# Minibinder design against the Entamoeba AMMECR1 domain-containing protein

Target sequence: MEAFTKEQEKFLIKLVRECGRNEIKGERTGEYKEEAEKLGLDCSCGGCFVTYTLHGDLRGCIGCFSPHGPFYQIVKKYCKYALHDDRFDPMTLSEFEQVDIAVSMLTEPIYVKDPLKAVIPGVHGIIVSKRKLNGTYLPEVCTEENWDVKTFVTHCARYKAGIYGDVLNDPEVKWQTYKSIVAHSK

Starting binder sequence: MAERELIGGPLMRGPDGRWYLLWIYRVDGRLRFDLDRVDPDNLTEEQRRALEVTRENGRRAREQSQ

A model of the two together, with the target as the first chain:
């Protein structure tokens, strides 16, 4: 899965709008199972975040890693949690009608033997680990910094995970790739 | 190189029990994210700044919405 289709994006944004509106009003939101299954959004994921911005500023963002259950249900849960982000006062209905919404899915990471062959710049995020140390870069970092793959993965090891040495030849270093896929209201 | 504006940096707890900082940037009108695993007891200066930006933005948004 490389990106959400337009239909998937539209559904996810609709889900967040309806669920969030009903949550603020104290009303229940219905079931979305049939529509989500037809769109393939009953899949598992490596992570999920719901982000609200208001007038260009962050207004709420809550998410999880390695959740259980179908993605659309995770979105339904976390759109409510993001309304109740305790770093902000409770979201009012007037505010919620104005927010921009982003729904982020991290795909489940897969282990790769050779990150230099596995990573496509701008497509793959990287997770590097050794013992208790780990770090990650999202796919965009590689292209935004204009790095080649070798720099991307070795920089992640050093500066995100704190892993030093010849990391590409260290048998204790493990590499995983994943994708980050975002649906936007705008 | 595209300019990016730091929008916030909330702390998140994963189901694995570990803490993460989600860096949130605006680039060309769209949100971009960067993810760090963090120790909430030993945040770097940049990580603390991202949390402060998050709190400040929440206050500003509330003031605009009355």
């Amino acid at each position: 899965m490389e990106a959400f289709t337009k239909e998937q994006e539209k559904f996810l944004i609709k889900l967040v709008r309806e669920c969030g509106r009903n949550e603020i009003k104290g009303e229940r939101t219905g079931e979305y199972k049939e529509e989500a299954e037809k769109l393939g959004l009953d899949c598992s994921c490596g992570g999920c975040f719901v982000t609200y911005t208001l007038h260009g500023d962050l207004r709420g963002c809550i998410g999880c890693f390695s959740p259980h259950g179908p993605f659309y249900q995770i979105v339904k849960k976390y759109c409510k949690y993001a309304l109740h982000d305790d770093r902000f006062d409770p979201m009012t209905l007037s505010e919620f009608e104005q927010v921009d919404i982003a729904v982020s899915m991290l795909t489940e990471p897969i282990y790769v033997k050779d990150p230099l062959k596995a990573v496509i710049p701008g497509v793959h995020g990287i997770i590097v680990s050794k013992r208790k140390l780990n770090g990650t870069y999202l796919p965009e970092v590689c292209t935004e910094e204009n790095w080649d793959v070798k720099t991307f993965v070795t920089h992640c090891a050093r500066y995100k995970a704190g892993i030093y040495g010849d990391v590409l030849n260290d048998p204790e270093v493990k590499w995983q790739t994943y994708k980050s896929i975002v649906a936007h209201s705008k | 190189m595209a300019e990016r504006e730091l929008i916030g940096g909330p702390l998140m707890r994963g189901p694995d029990g570990r803490w993460y900082l989600l860096w949130i940037y605006r680039v060309d009108g769209r949100l971009r994210f960067d993810l760090d695993r963090v120790d909430p007891d030993n945040l770097t200066e940049e990580q603390r700044r991202a949390l402060e930006v998050t709190r400040e933005n929440g206050r500003r948004a509330r003031e605009q919405s009355q």

All structures and outcomes here come from structure prediction rather than measurement, and real binding may differ.

## The binder's fourth strand and helix

Trial 1 made L35H in the binder's fourth strand, where Leu35 lay against target Phe65 and Thr136. The substitution was predicted to be tolerated but was not kept. Histidine reached the same residues, suggesting that this site could accept some polarity.

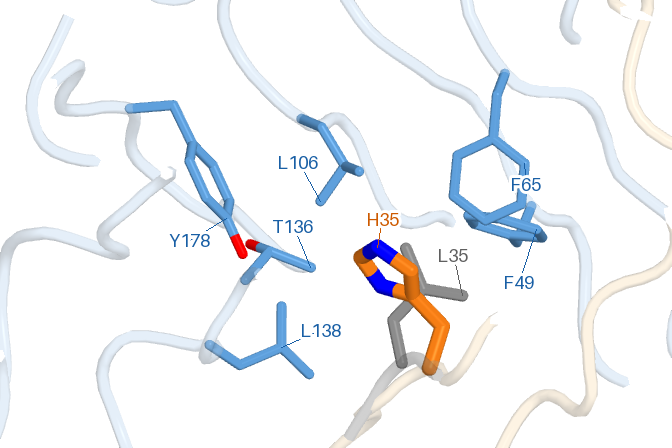
L35H near target Phe65 and Thr136, with the old side chain gray, the new one orange and target residues blue. In every panel, a dashed line is a polar contact in that particular model; a bond that most other predictions lack is treated as absent in the text.

Trial 2 combined N57A and S65R in the helix, where Asn57 touched target Asp57 and Ser65 touched target Glu95. Predicted affinity increased, and this design became the parent sequence. Ala57 added contact with target Leu58. Arg65, despite the target's like-charged Arg59 nearby, formed salt bridges with Asp89 and Glu95 and a hydrogen bond to the Pro90 backbone. Charge pairing and nonpolar packing may each have helped.

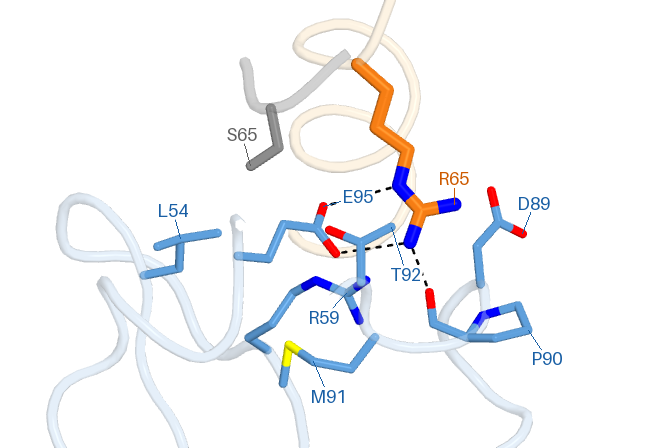
S65R among target Arg59, Asp89, Pro90 and Glu95.

Trial 3 made D34V, L35I and R37I in the fourth strand. Asp34 had touched target Val141 and paired with Lys160, Leu35 had contacted target Phe65, Thr136 and, through its backbone, Lys160, and Arg37 had grazed target Lys132 and Asn134. The set was predicted to be damaging and was dropped. Val34 met target Thr136 and Leu138, Ile35 met Phe65 and Leu106, and Ile37 only brushed Asn134. Losing the salt bridge and backbone hydrogen bond to Lys160 plausibly outweighed the new packing.

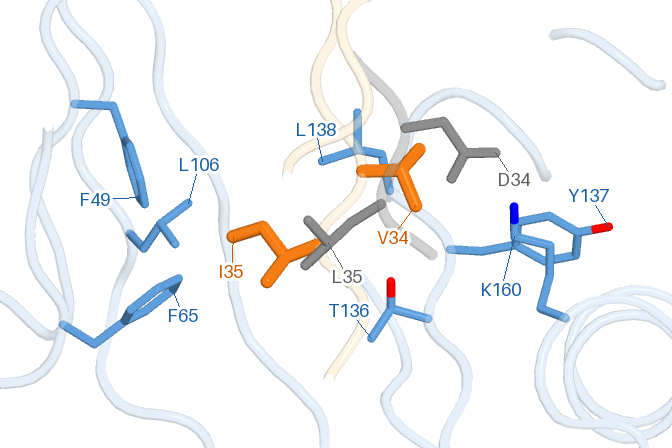
L35I and D34V near target Phe65, Leu106, Leu138 and Lys160.

In trial 4, G58A replaced a helix glycine that scarcely reached target Phe88. Predicted affinity rose, giving a new parent sequence. The added methyl group rested on Phe88, probably filling a small gap, and alanine also generally stabilizes helices better than glycine.

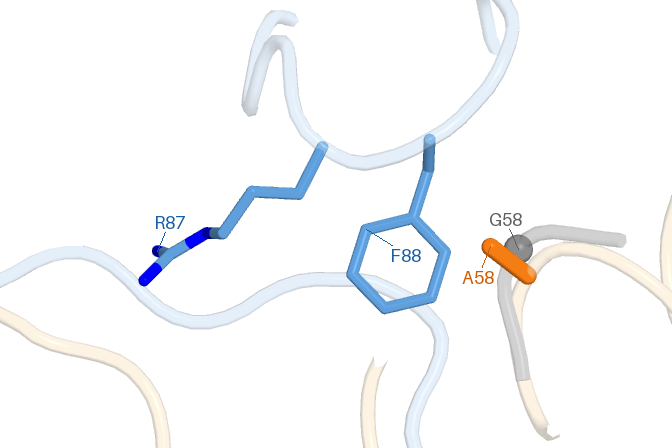
G58A beside target Arg87 and Phe88.

## Across the binder's sheet

Trial 5 paired R18K with D34W. Third-strand Arg18 had hydrogen-bonded to the backbone of target Lys132, while Asp34 held target Val141 and Lys160. Predicted affinity decreased, so the parent sequence stayed. Lys18 found no stable partner, Trp34 lay on target Leu138, and binder residues 34 to 36 lost interactions with Lys160. Either substitution could have been responsible.

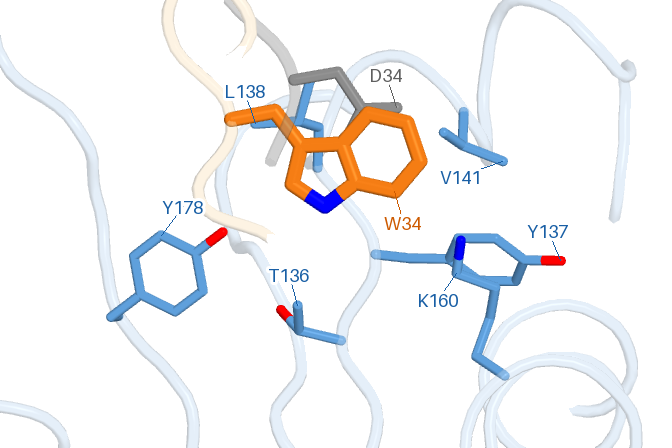
D34W near target Leu138, Val141 and Lys160.

Trial 6 tested I7V in the first strand, where Ile7 skimmed target Thr53, Gly56 and Leu58. Predicted affinity was essentially unchanged, and valine was not adopted here. It settled against Leu58, a modest gain perhaps offset by contacts lost along the binder's fourth strand.

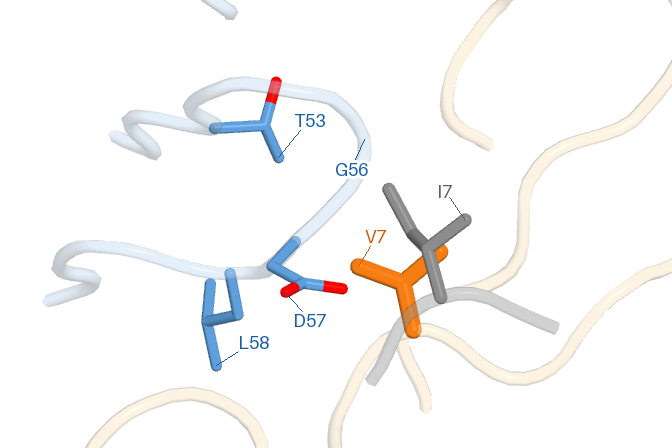
I7V near target Thr53, Gly56 and Leu58.

Trial 7 repeated I7V alongside P15Q and R37Y. Ile7 had the same light contacts, loop residue Pro15 sat on target Phe65, and Arg37 hydrogen-bonded to the backbone of target Asn134. Predicted affinity increased greatly, and all three entered the parent sequence. Val7 again met target Leu58, Gln15 only skirted Phe65, Ser66 and Pro67, and Tyr37 spread across Asn134, Gly135 and Thr136. A flat ring suits the backbone exposed at a glycine, making Tyr37 a plausible contributor, though it was never tested alone.

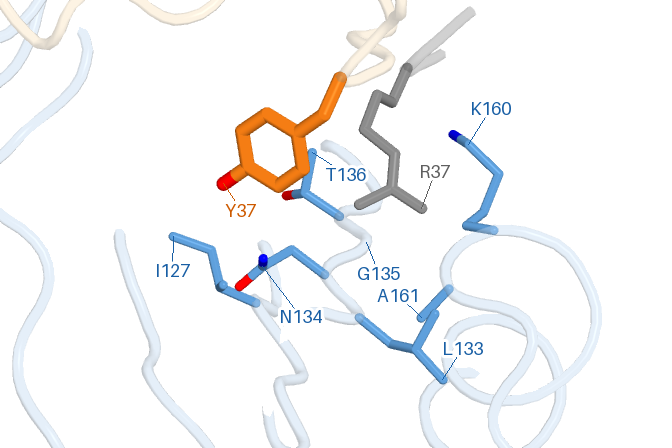
R37Y over target Asn134, Gly135 and Thr136.

Trial 8 made L31H in the fourth strand, where Leu31 covered target Thr51 and Thr53. This was predicted to be severely damaging and was discarded. His31 hydrogen-bonded to Thr53 and touched target Ala102 but left Thr51. The threonines apparently served as a nonpolar surface, and a hydrogen bond did not repay the lost packing.

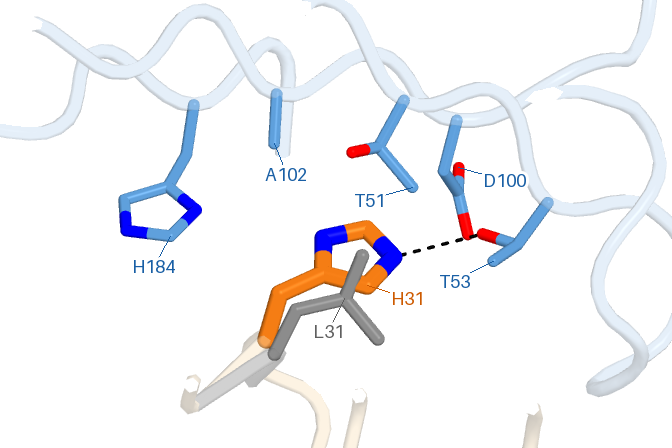
L31H against target Thr51, Thr53 and Ala102.

Trial 9 joined F33Q with D34N. Phe33 had rested on target Thr51 and Val182, and Asp34 had engaged target Val141, Lys160 and the Leu138 backbone. Predicted affinity fell sharply, and neither was retained. Gln33 hydrogen-bonded to target Thr51 and Ser104, while Asn34 merely leaned on Leu138. Neutral amides probably could not replace an aromatic ring and a salt bridge, though the separate costs were unknown.

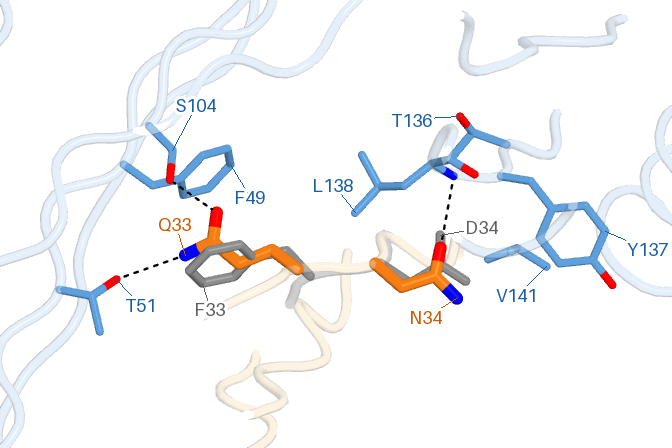
F33Q and D34N near target Thr51, Ser104 and Leu138.

## Charged patches on the target

Trial 10 introduced A61S in the helix, where Ala61 made slight contact with target Arg59 and Glu95. It was predicted to be tolerated, without displacing the parent sequence. Ser61 hydrogen-bonded to Arg59, but such a bond may gain little when water can satisfy both partners.

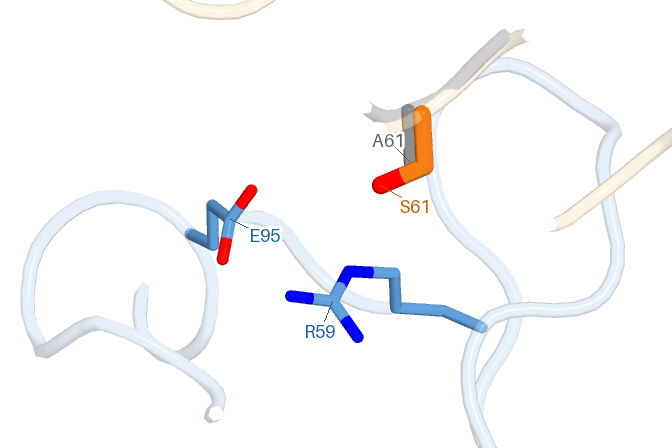
A61S between target Arg59 and Glu95.

In trial 11, R32K replaced a fourth-strand arginine that lay along target Glu140 and Glu144 and formed a salt bridge with the latter. The substitution was predicted to be advantageous and was carried forward. Lys32 touched both glutamates without that bridge, and binder Asp34 gained contact with target Tyr137. These contacts did not clearly explain the gain.

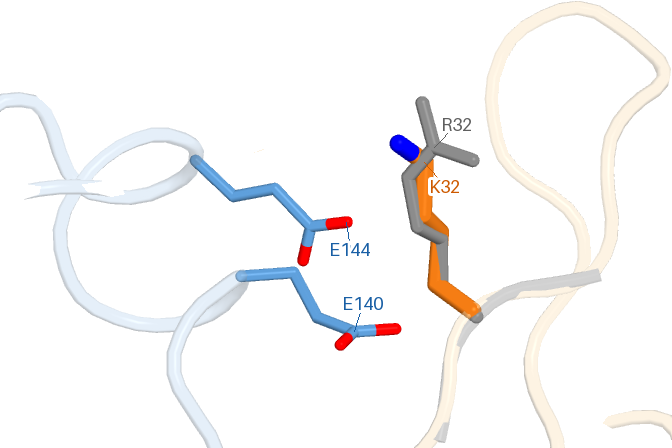
R32K beside target Glu140 and Glu144.

Trial 12 followed with K32H, replacing the lysine on those same glutamates. Predicted affinity held about steady, and Lys32 stayed. His32 kept both contacts and hydrogen-bonded to target Glu144, suggesting that a full positive charge was unnecessary here.

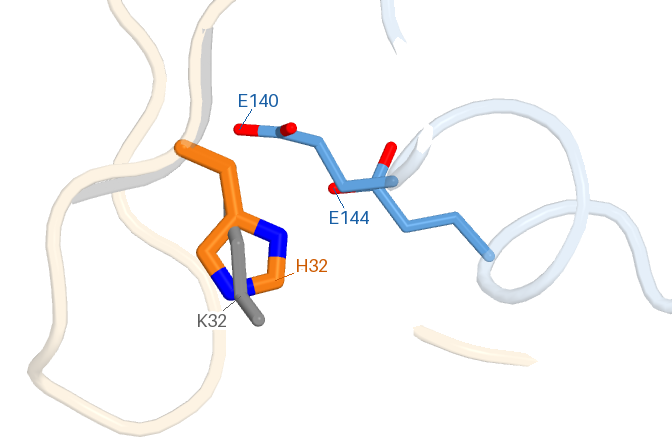
K32H beside target Glu140 and Glu144.

## The target's sheet and the patch around its Leu58

Trial 13 combined F33W, A57P and Q64K. Phe33 had contacted target Phe49 and Val182, with a backbone hydrogen bond to Glu140. In the helix, Ala57 touched target Asp57 and Leu58, and Gln64 grazed target His55. Predicted affinity decreased steeply, and the set was rejected. The model could not place the binder reliably, leaving no new contacts to interpret. Tryptophan may have been too bulky, or proline may have broken the helix.

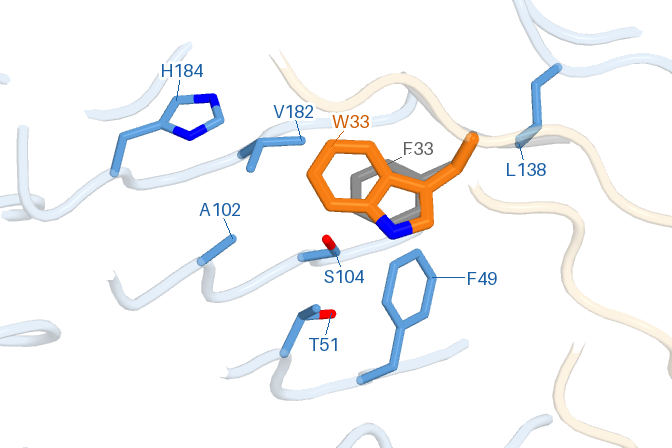
F33W with target Phe49, Thr51 and Val182.

Trial 14 made Y20V, F33L and R60P. Third-strand Tyr20 had lain on target Phe65, Phe33 on target Phe49 and Val182, and helix residue Arg60 had paired with target Asp57. The combination was predicted to be highly damaging, leaving the parent sequence in place. Val20 still reached Phe65, but Leu33 retained only Phe49, and Pro60 gave up the salt bridge, just brushing target Asp89. Reduced packing, lost charge pairing and helix distortion were all possible causes.

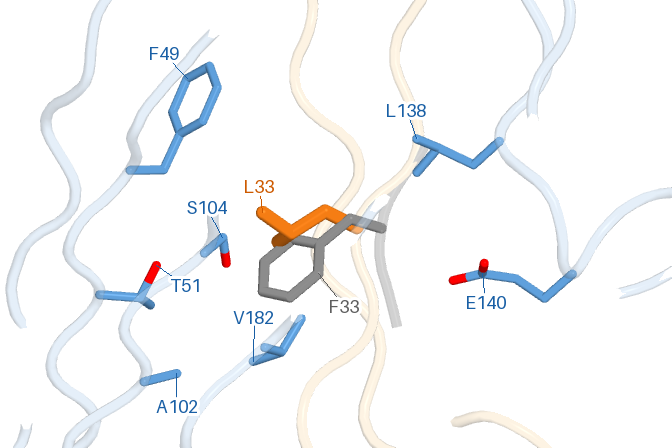
F33L near target Phe49, Glu140 and Val182.

Trial 15 placed I24N and R26S in the third strand. Ile24 had covered target Leu58 and Cys61, and Arg26 had lain against target Gly56, hydrogen-bonding to its backbone. A large decrease in predicted affinity ruled the pair out. Asn24 hardly reached target Thr51 and Cys61, and Ser26 had no lasting contact. The new side chains likely left a hydrophobic patch uncovered and the Gly56 backbone out of reach.

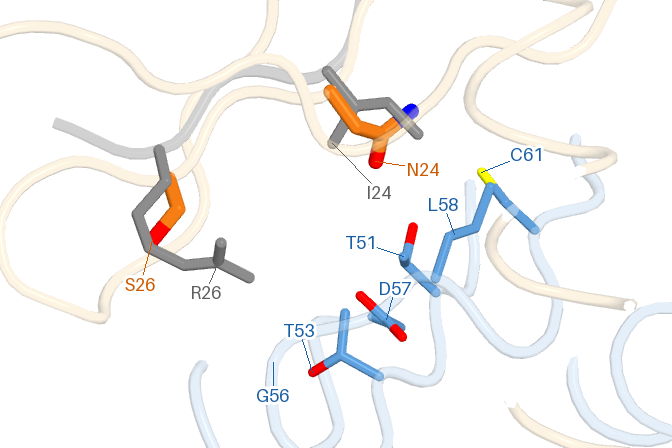
I24N and R26S near target Gly56, Leu58 and Cys61.

Trial 16 tested A57L, where the binder's Ala57 sat against target Asp57 and Leu58. Predicted affinity dropped substantially, and alanine remained. Leucine touched the same residues, but binder Arg60 lost its packing on Asp57, and binder Leu11 lost a backbone hydrogen bond to target Arg87. The larger side chain may have shifted the binder in a tight space.

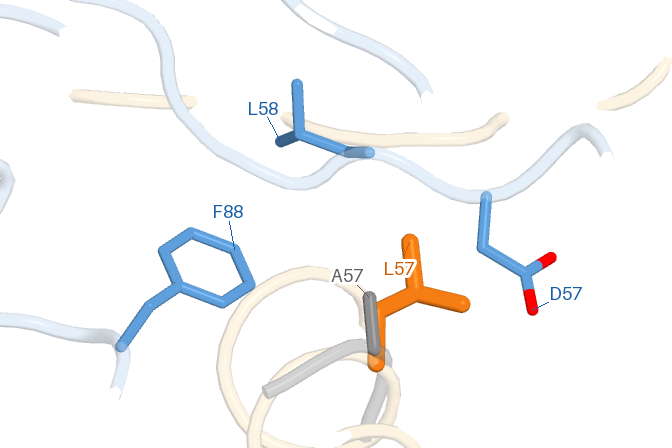
A57L against target Asp57, Leu58 and Phe88.

## What this target wants from a binder

The best design came from trial 11 and carried I7V, P15Q, R32K, R37Y, N57A, G58A and S65R. Its modelled interface was confident, and its predicted affinity was far above that of the starting design.

Final binder sequence: MAERELVGGPLMRGQDGRWYLLWIYRVDGRLKFDLDYVDPDNLTEEQRRALEVTREAARRAREQRQ

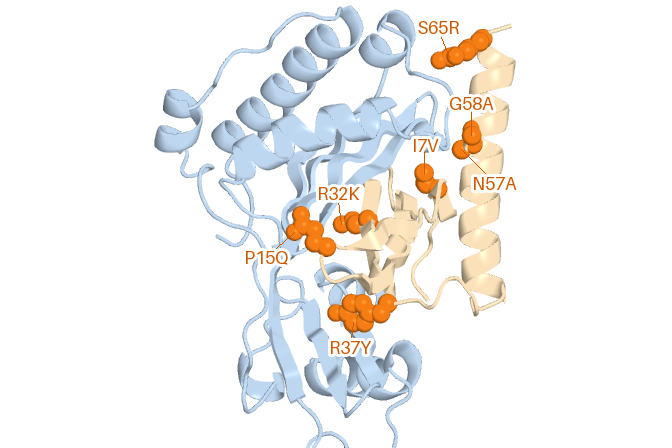
The whole final complex, with the target pale blue, the binder pale orange and side chains that differ from the start as orange spheres.

The predictions favored a largely nonpolar center: binder Leu31 on target Thr51 and Thr53, Phe33 on target Phe49 and Val182, and Ile24 on target Leu58 and Cys61. In the helix they favored alanine at binder position 57, beside target Asp57 and Leu58, and at 58, against target Phe88.

Around this center, they favored binder Asp34 paired with target Lys160, Tyr37 over target Gly135, Arg26 at target Gly56, Arg60 at target Asp57 and Arg65 near target Glu95. These preferences, like those for Ile24 and Phe33, rested on combined substitutions. Binder position 32 did best with lysine or histidine, while 7, 35 and 61 allowed some latitude.

The predictions argued against trading central packing for polar side chains, even ones that formed hydrogen bonds, and against leucine at binder position 57. Every design that removed Asp34 or put proline in the helix also fared worse, although other substitutions always accompanied those changes.